Student: The target is sporulation protein YabP from Candidatus Fimimonas: MTQHSLSVQNNILTVNGVEKVVEICDREAQLKLAQNTLYVKGTGLNVVKLDREQGVVQMETKSLQSLTYRQNSLGVKGFFR

The starting nanobody, numbered sequentially along its chain, is: QVQLQESGGGLVQPGGSLRLSCTASESISRLQEMGWYRQISGKERELVARIRNAGGKTDYSDSVKGRFTITRDNTKNTVYLQMNSLKRGDTAVYYCNAIKVVDLDFEDIWGQGTQVTVSS

Predicted complex (target, then binder):
Amino acid sequence: MTQHSLSVQNNILTVNGVEKVVEICDREAQLKLAQNTLYVKGTGLNVVKLDREQGVVQMETKSLQSLTYRQNSLGVKGFFR
Amino acid sequence: QVQLQESGGGLVQPGGSLRLSCTASESISRLQEMGWYRQISGKERELVARIRNAGGKTDYSDSVKGRFTITRDNTKNTVYLQMNSLKRGDTAVYYCNAIKVVDLDFEDIWGQGTQVTVSS
């Protein structure tokens, strides 16, 4: 079981427990986790390391503006049948 | 699928200049890095220059430092290689490269290449 964690040190954001990178550009990253998705907003976002076995995504940032967790989409329409 | 289109190659005399262009089929803000590699006939493909999307950090091979300059224009989705003071040893096929994150992997994307020939 890969547990989620994150740390920010020296303009490097390190995120563990990532299942996949859904979206990445220089201003936003969307990182899918087991039960939710982490939305990273900032400037100068650049992925510098990926580790598939540990689910690690490491990014450089110029500025980190927000980190937001949202529940994964589970087909909300089907949920209320 | 991201596609890369190179242009600007050709025949030039020693000491001359050329500018190569590489245009991407999607926004280059979604690519982690773009660069130029070259393949001299009979040799392996080698790095020439690369530019990171975020922050614009550049890296050059020793053989081209001071003569070549890589730049990026996000509004045109294009990366350029300005090649000055060309030498016969710069004759090669030049390939545009981009690095994209797909899931949890870095994927290399290559253009078709453009021939640069330095000859009098």

Every structure and binding outcome here is a computed prediction, not a measurement.

What comes of changing the binder's leucine 104 to valine, in CDR3?

Tutor: Leu104 rests against the target's Val18, Glu19, Lys20 and Arg52. Predicted affinity decreases relative to the parent, the best design so far. Valine reaches only target Leu50 and Arg52, and binder Asp103 loses touch with target Lys20. The shorter side chain probably cannot span this site.

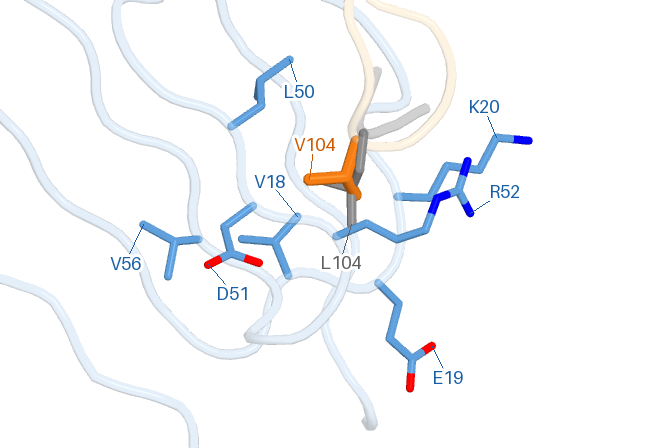
Leucine 104 to valine near target Val18, Glu19, Lys20 and Arg52, with the old side chain gray, the new orange and the target blue. The close-ups each come from a single predicted structure, whose polar contacts are dashed; the text goes by what most predictions agree on, which may be fewer bonds.

Student: What about leucine 31 to phenylalanine with the binder's arginine 52 to lysine?

Tutor: Leu31 has no lasting contact, while binder Arg52, in CDR2, touches target Asn46 and forms a salt bridge with Glu60. The pair scores level with the parent, which stays. Phe31 also finds no steady partner. Lysine loses Asn46 but keeps the bridge, so the charge may be what counts.

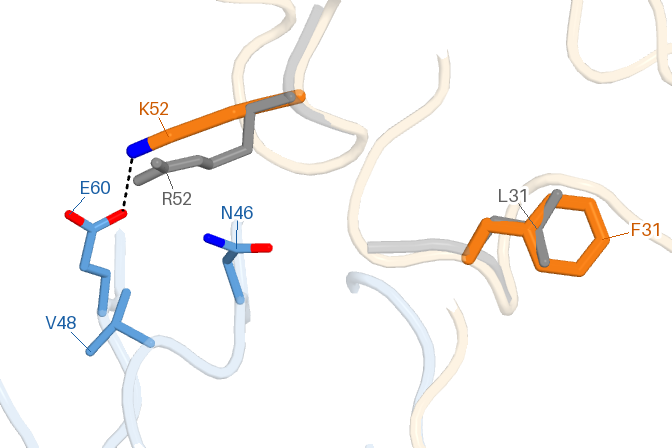
Arginine 52 to lysine and leucine 31 to phenylalanine, with target Asn46, Val48 and Glu60.

Student: And arginine 30 to asparagine, in CDR1?

Tutor: Arg30 makes a salt bridge with target Glu23. Predicted affinity hardly moves, and the parent stands. Asparagine only grazes target Glu23, Ile24 and Cys25, suggesting that this bridge contributes little.

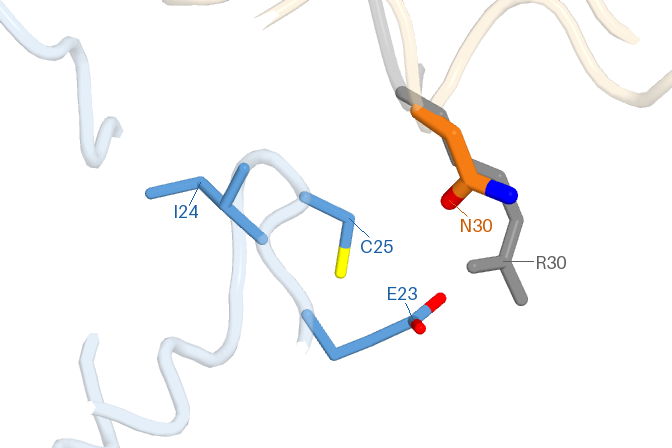
Arginine 30 to asparagine beside target Glu23, Ile24 and Cys25.

Student: How does leucine 104 to phenylalanine fare?

Tutor: This replaces the leucine lying against target Val18, Glu19, Lys20 and Arg52. The model sees no real difference, so leucine stays. The ring keeps those partners and adds Val21, Leu50, Asp51 and Gly55. Binder Asn53 and Asp103 gain contacts too, but Asp103 loses its backbone-to-backbone hydrogen bond with target Val21, and binder Val101 leaves Val21 and Ile24. Gains and losses may cancel.

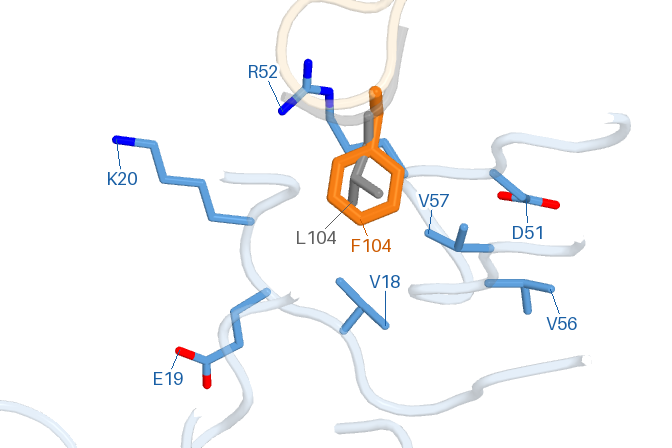
Leucine 104 to phenylalanine among target Val18, Glu19, Lys20, Asp51 and Arg52.

Student: What does glutamine 32 to leucine do?

Tutor: Gln32, in CDR1, leans on target Val47. By the model, the variant is more likely to bind, and it becomes the parent. Leucine touches the same valine. A nonpolar side chain could suit that neighbor, but the contacts alone do not explain the gain.

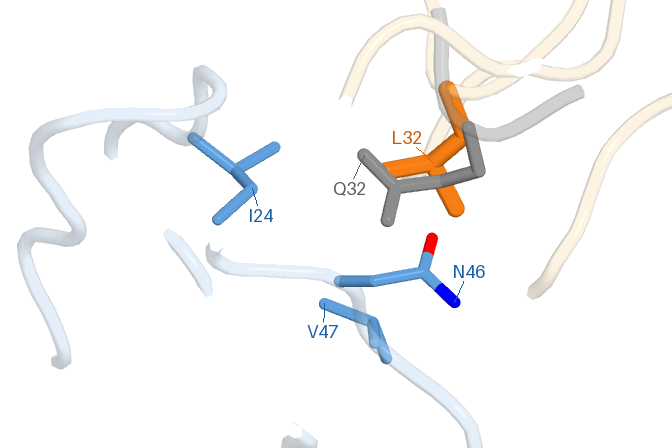
Glutamine 32 to leucine near target Ile24, Asn46 and Val47.

Student: Suppose we change phenylalanine 106 to tryptophan?

Tutor: Phe106, in CDR3, covers target Val47, Lys49 and Leu50. The variant scores below the parent. Tryptophan keeps those contacts and adds Val48, so the larger ring perhaps fits less comfortably despite touching more.

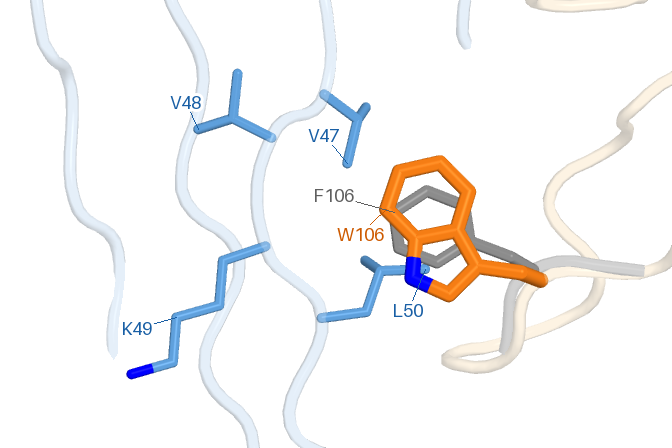
Phenylalanine 106 to tryptophan against target Val47, Val48, Lys49 and Leu50.

Student: And leucine 32 to asparagine?

Tutor: Leu32 sits against target Val47. Predicted affinity is essentially unchanged, so leucine remains. Asparagine still touches Val47 and hydrogen-bonds to its backbone, while binder Asn53 gains target Asp26 and binder Val101 loses Ile24. Apparently a polar group can serve here too when it finds a partner.

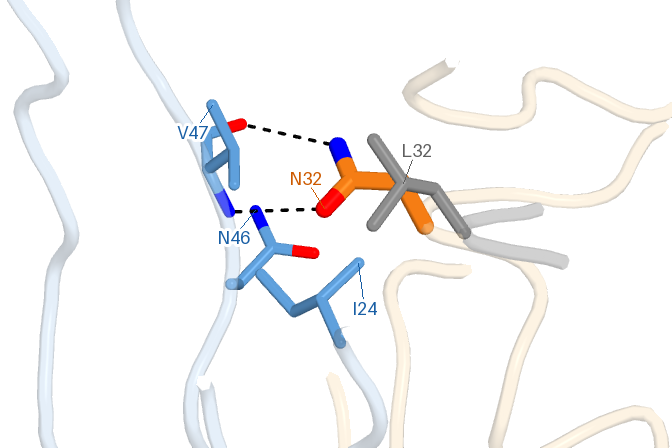
Leucine 32 to asparagine near target Ile24, Asn46 and Val47.

Student: What happens with aspartate 105 to proline?

Tutor: In the parent, Asp105 forms a salt bridge with the target's Arg52. The variant is far less likely to bind, by the model, and no reliable bound arrangement emerges. Proline removes the charge and the backbone NH while restricting the chain, which may distort CDR3.

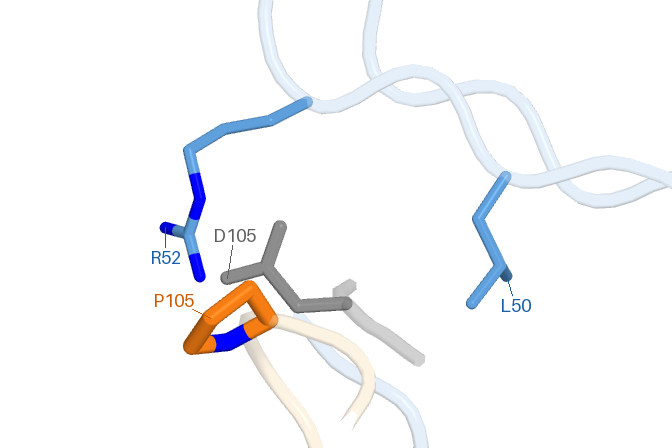
Aspartate 105 to proline, laid onto the parent's pose near target Leu50 and Arg52.

Student: What about leucine 104 to glutamate?

Tutor: The leucine nestles among target Val18, Glu19, Lys20 and Arg52. Predicted affinity decreases sharply, and the binder cannot be placed with confidence. Despite the positive residues nearby, the site probably needs nonpolar packing against the valine and the carbon stems of those long side chains.

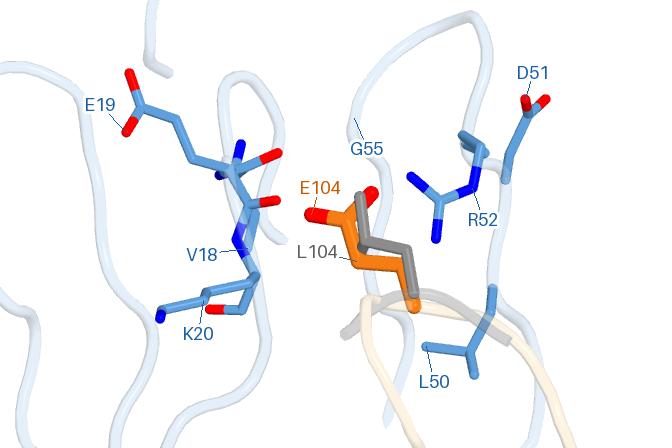
Leucine 104 to glutamate, overlaid on the parent's pose with target Val18, Glu19, Lys20 and Arg52.

Student: And aspartate 103 to methionine together with leucine 104 to threonine?

Tutor: Asp103 touches target Lys20 and hydrogen-bonds backbone to backbone with Val21, while Leu104 meets Val18, Glu19, Lys20 and Arg52. The pair scores far below the parent, with no dependable pose. This step cannot separate the two substitutions.

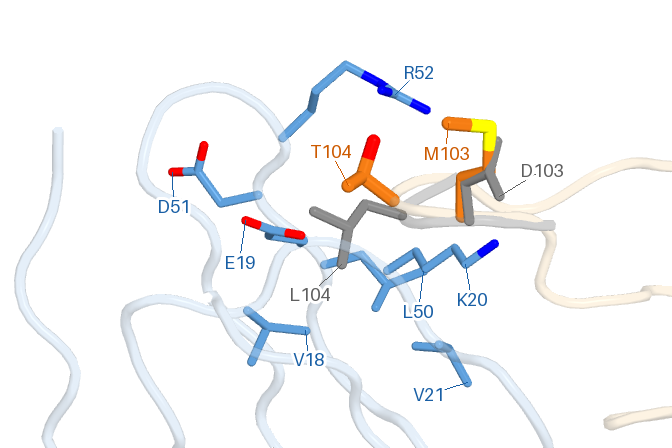
Aspartate 103 to methionine and leucine 104 to threonine, laid onto the parent's pose near target Glu19, Lys20, Val21 and Arg52.

Student: Then what does leucine 104 to threonine do alone?

Tutor: Only the leucine against target Val18, Glu19, Lys20 and Arg52 changes. Again predicted affinity decreases steeply, and the pose is uncertain. Threonine is short like valine and also polar, probably a double handicap. It suffices to explain the previous step, leaving methionine's effect unknown.

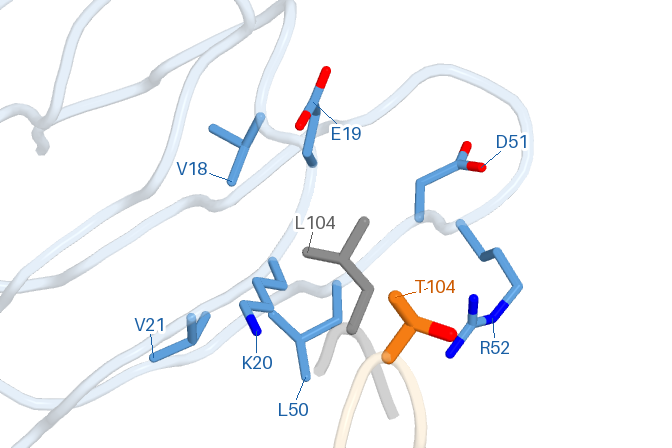
Leucine 104 to threonine, superimposed on the parent's pose beside target Val18, Glu19, Lys20 and Arg52.

Student: How about phenylalanine 106 to leucine?

Tutor: The ring spans target Val47, Lys49 and Leu50. With leucine, the design is much less likely to bind, by the model. Only the Leu50 contact survives, so being hydrophobic seems insufficient without the ring's reach and flat face.

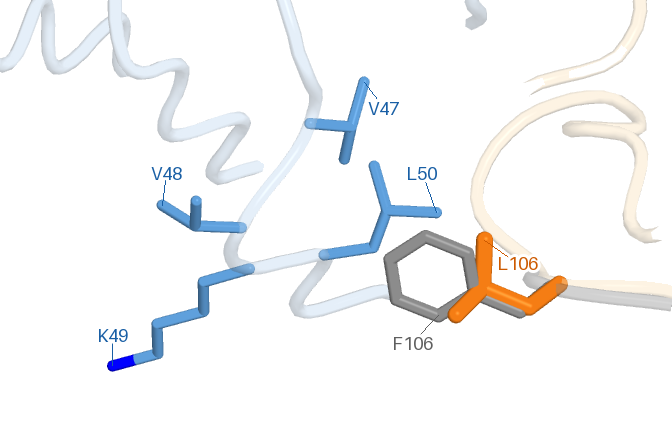
Phenylalanine 106 to leucine beside target Val47, Val48, Lys49 and Leu50.

Student: What follows from serine 29 to threonine with leucine 32 to lysine?

Tutor: Ser29 brushes target Ile24 and Cys25, and Leu32 touches Val47. This design scores above the parent and replaces it, carrying both substitutions forward. Thr29 makes the same faint contacts, while Lys32 hydrogen-bonds to target Asn46 and the Val47 backbone. Those bonds plausibly explain the gain, though neither substitution is tested alone.

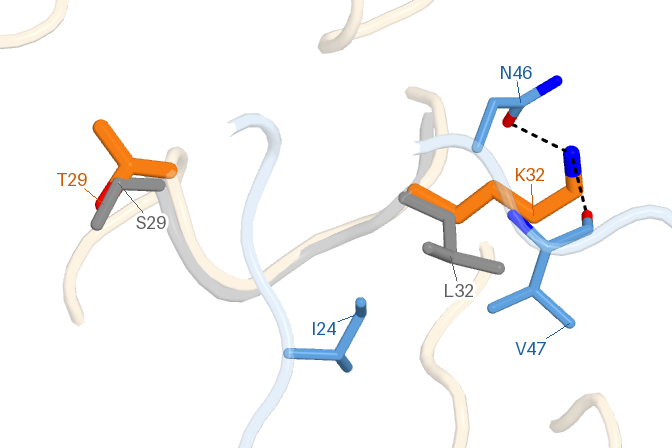
Leucine 32 to lysine and serine 29 to threonine, with target Ile24, Asn46 and Val47.

Student: And arginine 30 to leucine with aspartate 105 to tyrosine?

Tutor: Both old residues make salt bridges, Arg30 with target Glu23 and Asp105 with target Arg52. Predicted affinity holds about steady, and the parent is kept. Leucine and tyrosine each lie against the former partner, so neither bridge seems essential. That points to backbone strain, more than lost charge, as the trouble with proline at 105.

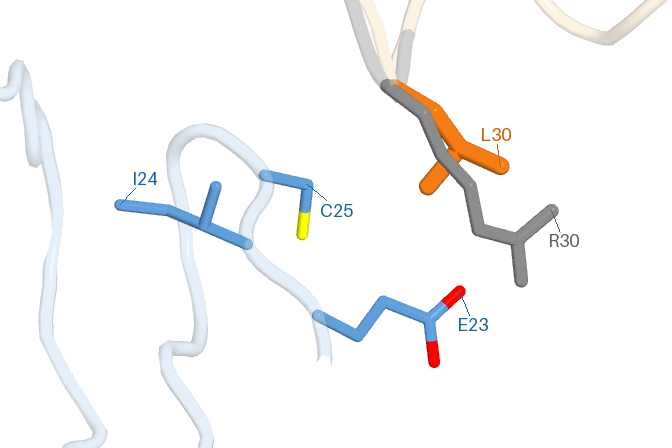
Arginine 30 to leucine beside target Glu23, Ile24 and Cys25.

Student: What about threonine 29 to leucine with valine 101 to tryptophan?

Tutor: Thr29 skims target Ile24 and Cys25, while Val101, in CDR3, sits among Val21, Ile24, Val47 and Leu50. The variant falls far below the parent, and the model settles on no convincing complex. Tryptophan probably overfills that hydrophobic hollow, although Leu29 could contribute.

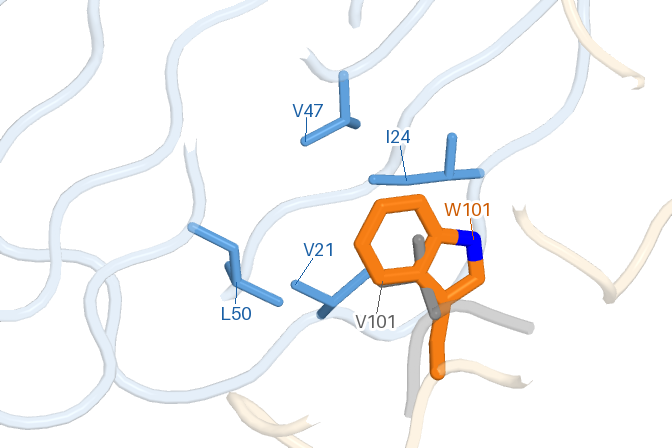
Valine 101 to tryptophan among target Val21, Ile24, Val47 and Leu50.

Student: What does phenylalanine 106 to glutamate give?

Tutor: In this parent, Phe106 rests on target Val47 and Leu50. A large decrease in predicted affinity follows. Glutamate scarcely reaches Leu50, and binder Lys32 loses its hydrogen bond to target Asn46. A carboxylate is presumably a poor cover for this nonpolar patch.

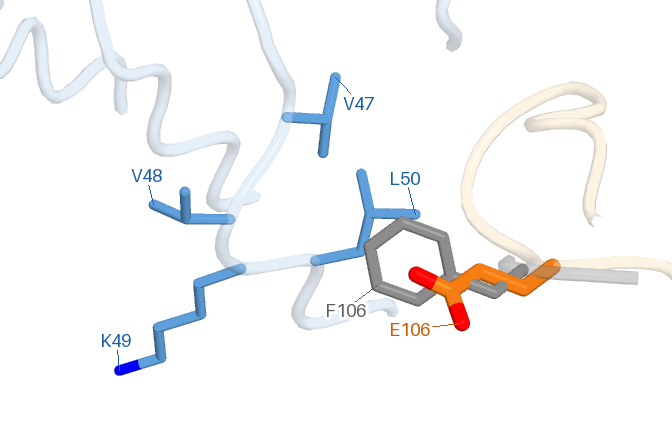
Phenylalanine 106 to glutamate near target Val47, Val48, Lys49 and Leu50.

Student: And arginine 30 to leucine with leucine 104 to tryptophan?

Tutor: Arg30 pairs with target Glu23, and Leu104 contacts Val18, Glu19, Lys20 and Arg52. By the model, binding is far less likely. Leu30 only grazes Glu23 and Cys25. Trp104 loses Lys20 but spreads to Val21, Leu50, Asp51, Gly55 and Val57. Binder Lys32 and Asn53 gain contacts, but binder Val101 leaves target Val21 and Leu50, and binder Asp103 leaves Lys20. Since Leu30 was tolerated in another pairing, the bulky ring displacing CDR3 is the likelier cause.

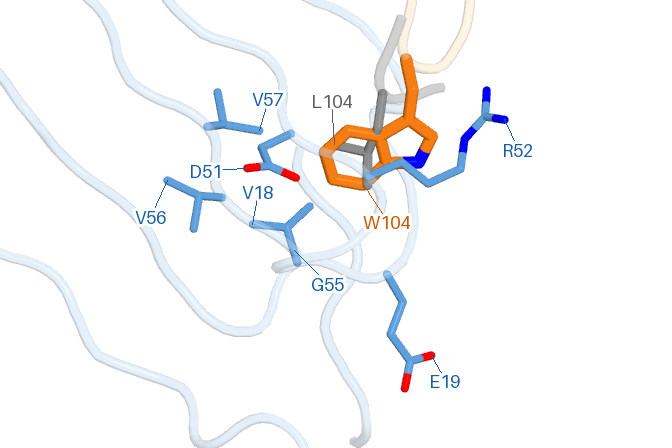
Leucine 104 to tryptophan among target Val18, Glu19, Asp51, Arg52, Gly55 and Val57.

Student: What about the binder's arginine 52 to tyrosine with aspartate 103 to tyrosine?

Tutor: Binder Arg52 touches target Asn46 and bridges to Glu60, while Asp103 meets Lys20 and bonds to the Val21 backbone. The pair scores far below the parent. Tyr52 has no stable contact, whereas Tyr103 preserves the aspartate's. Losing the Glu60 bridge is the more visible explanation, but the effects are not separated.

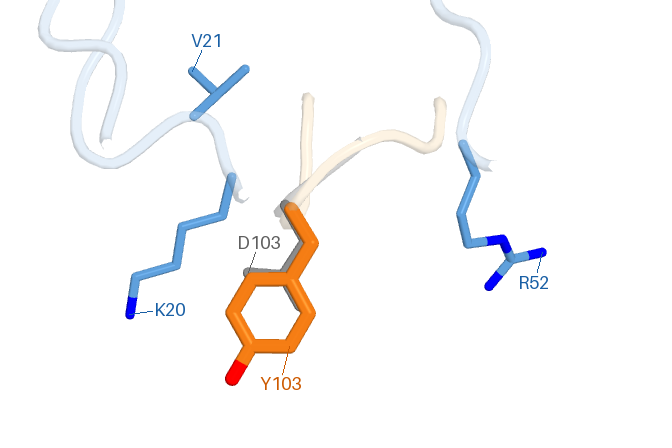
Aspartate 103 to tyrosine beside target Lys20, Val21 and Arg52.

Student: Which design comes out best overall?

Tutor: The one carrying serine 29 to threonine and, by way of leucine, glutamine 32 to lysine. It scores above the start, with a moderately confident predicted interface: QVQLQESGGGLVQPGGSLRLSCTASESITRLKEMGWYRQISGKERELVARIRNAGGKTDYSDSVKGRFTITRDNTKNTVYLQMNSLKRGDTAVYYCNAIKVVDLDFEDIWGQGTQVTVSS

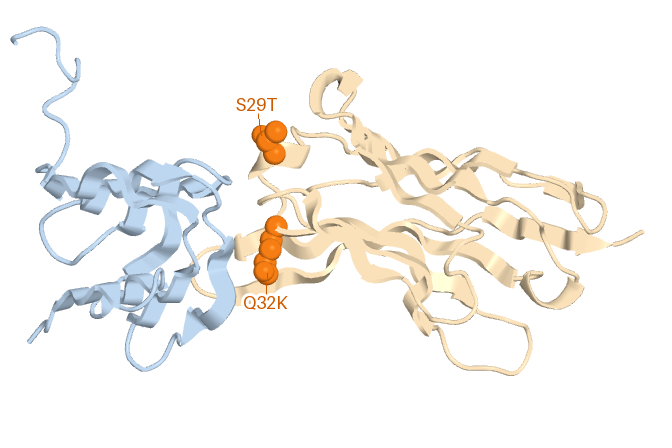
The final complex, target pale blue and binder pale orange, with side chains that differ from the start as orange spheres.

Student: So what does this target want from a binder?

Tutor: The predictions favor a closely fitted, hydrophobic CDR3: valine at 101 among target Val21, Ile24, Val47 and Leu50; leucine or phenylalanine at 104 by Val18, Glu19, Lys20 and Arg52; and phenylalanine at 106 over Val47 and Leu50. Between them, the backbone of binder residue 103 bonds to target Val21.

Around that core, they favor lysine at 32, in company with Thr29, bonding to target Asn46 and the Val47 backbone, and probably a positive residue at binder position 52 facing Glu60. The salt bridges from binder positions 30 and 105 appear dispensable.

They disfavor short or polar side chains at 104, leucine, glutamate or tryptophan at 106, and proline at 105. Tryptophan at 101 or 104 also looks unfavorable, though each appears only alongside another substitution.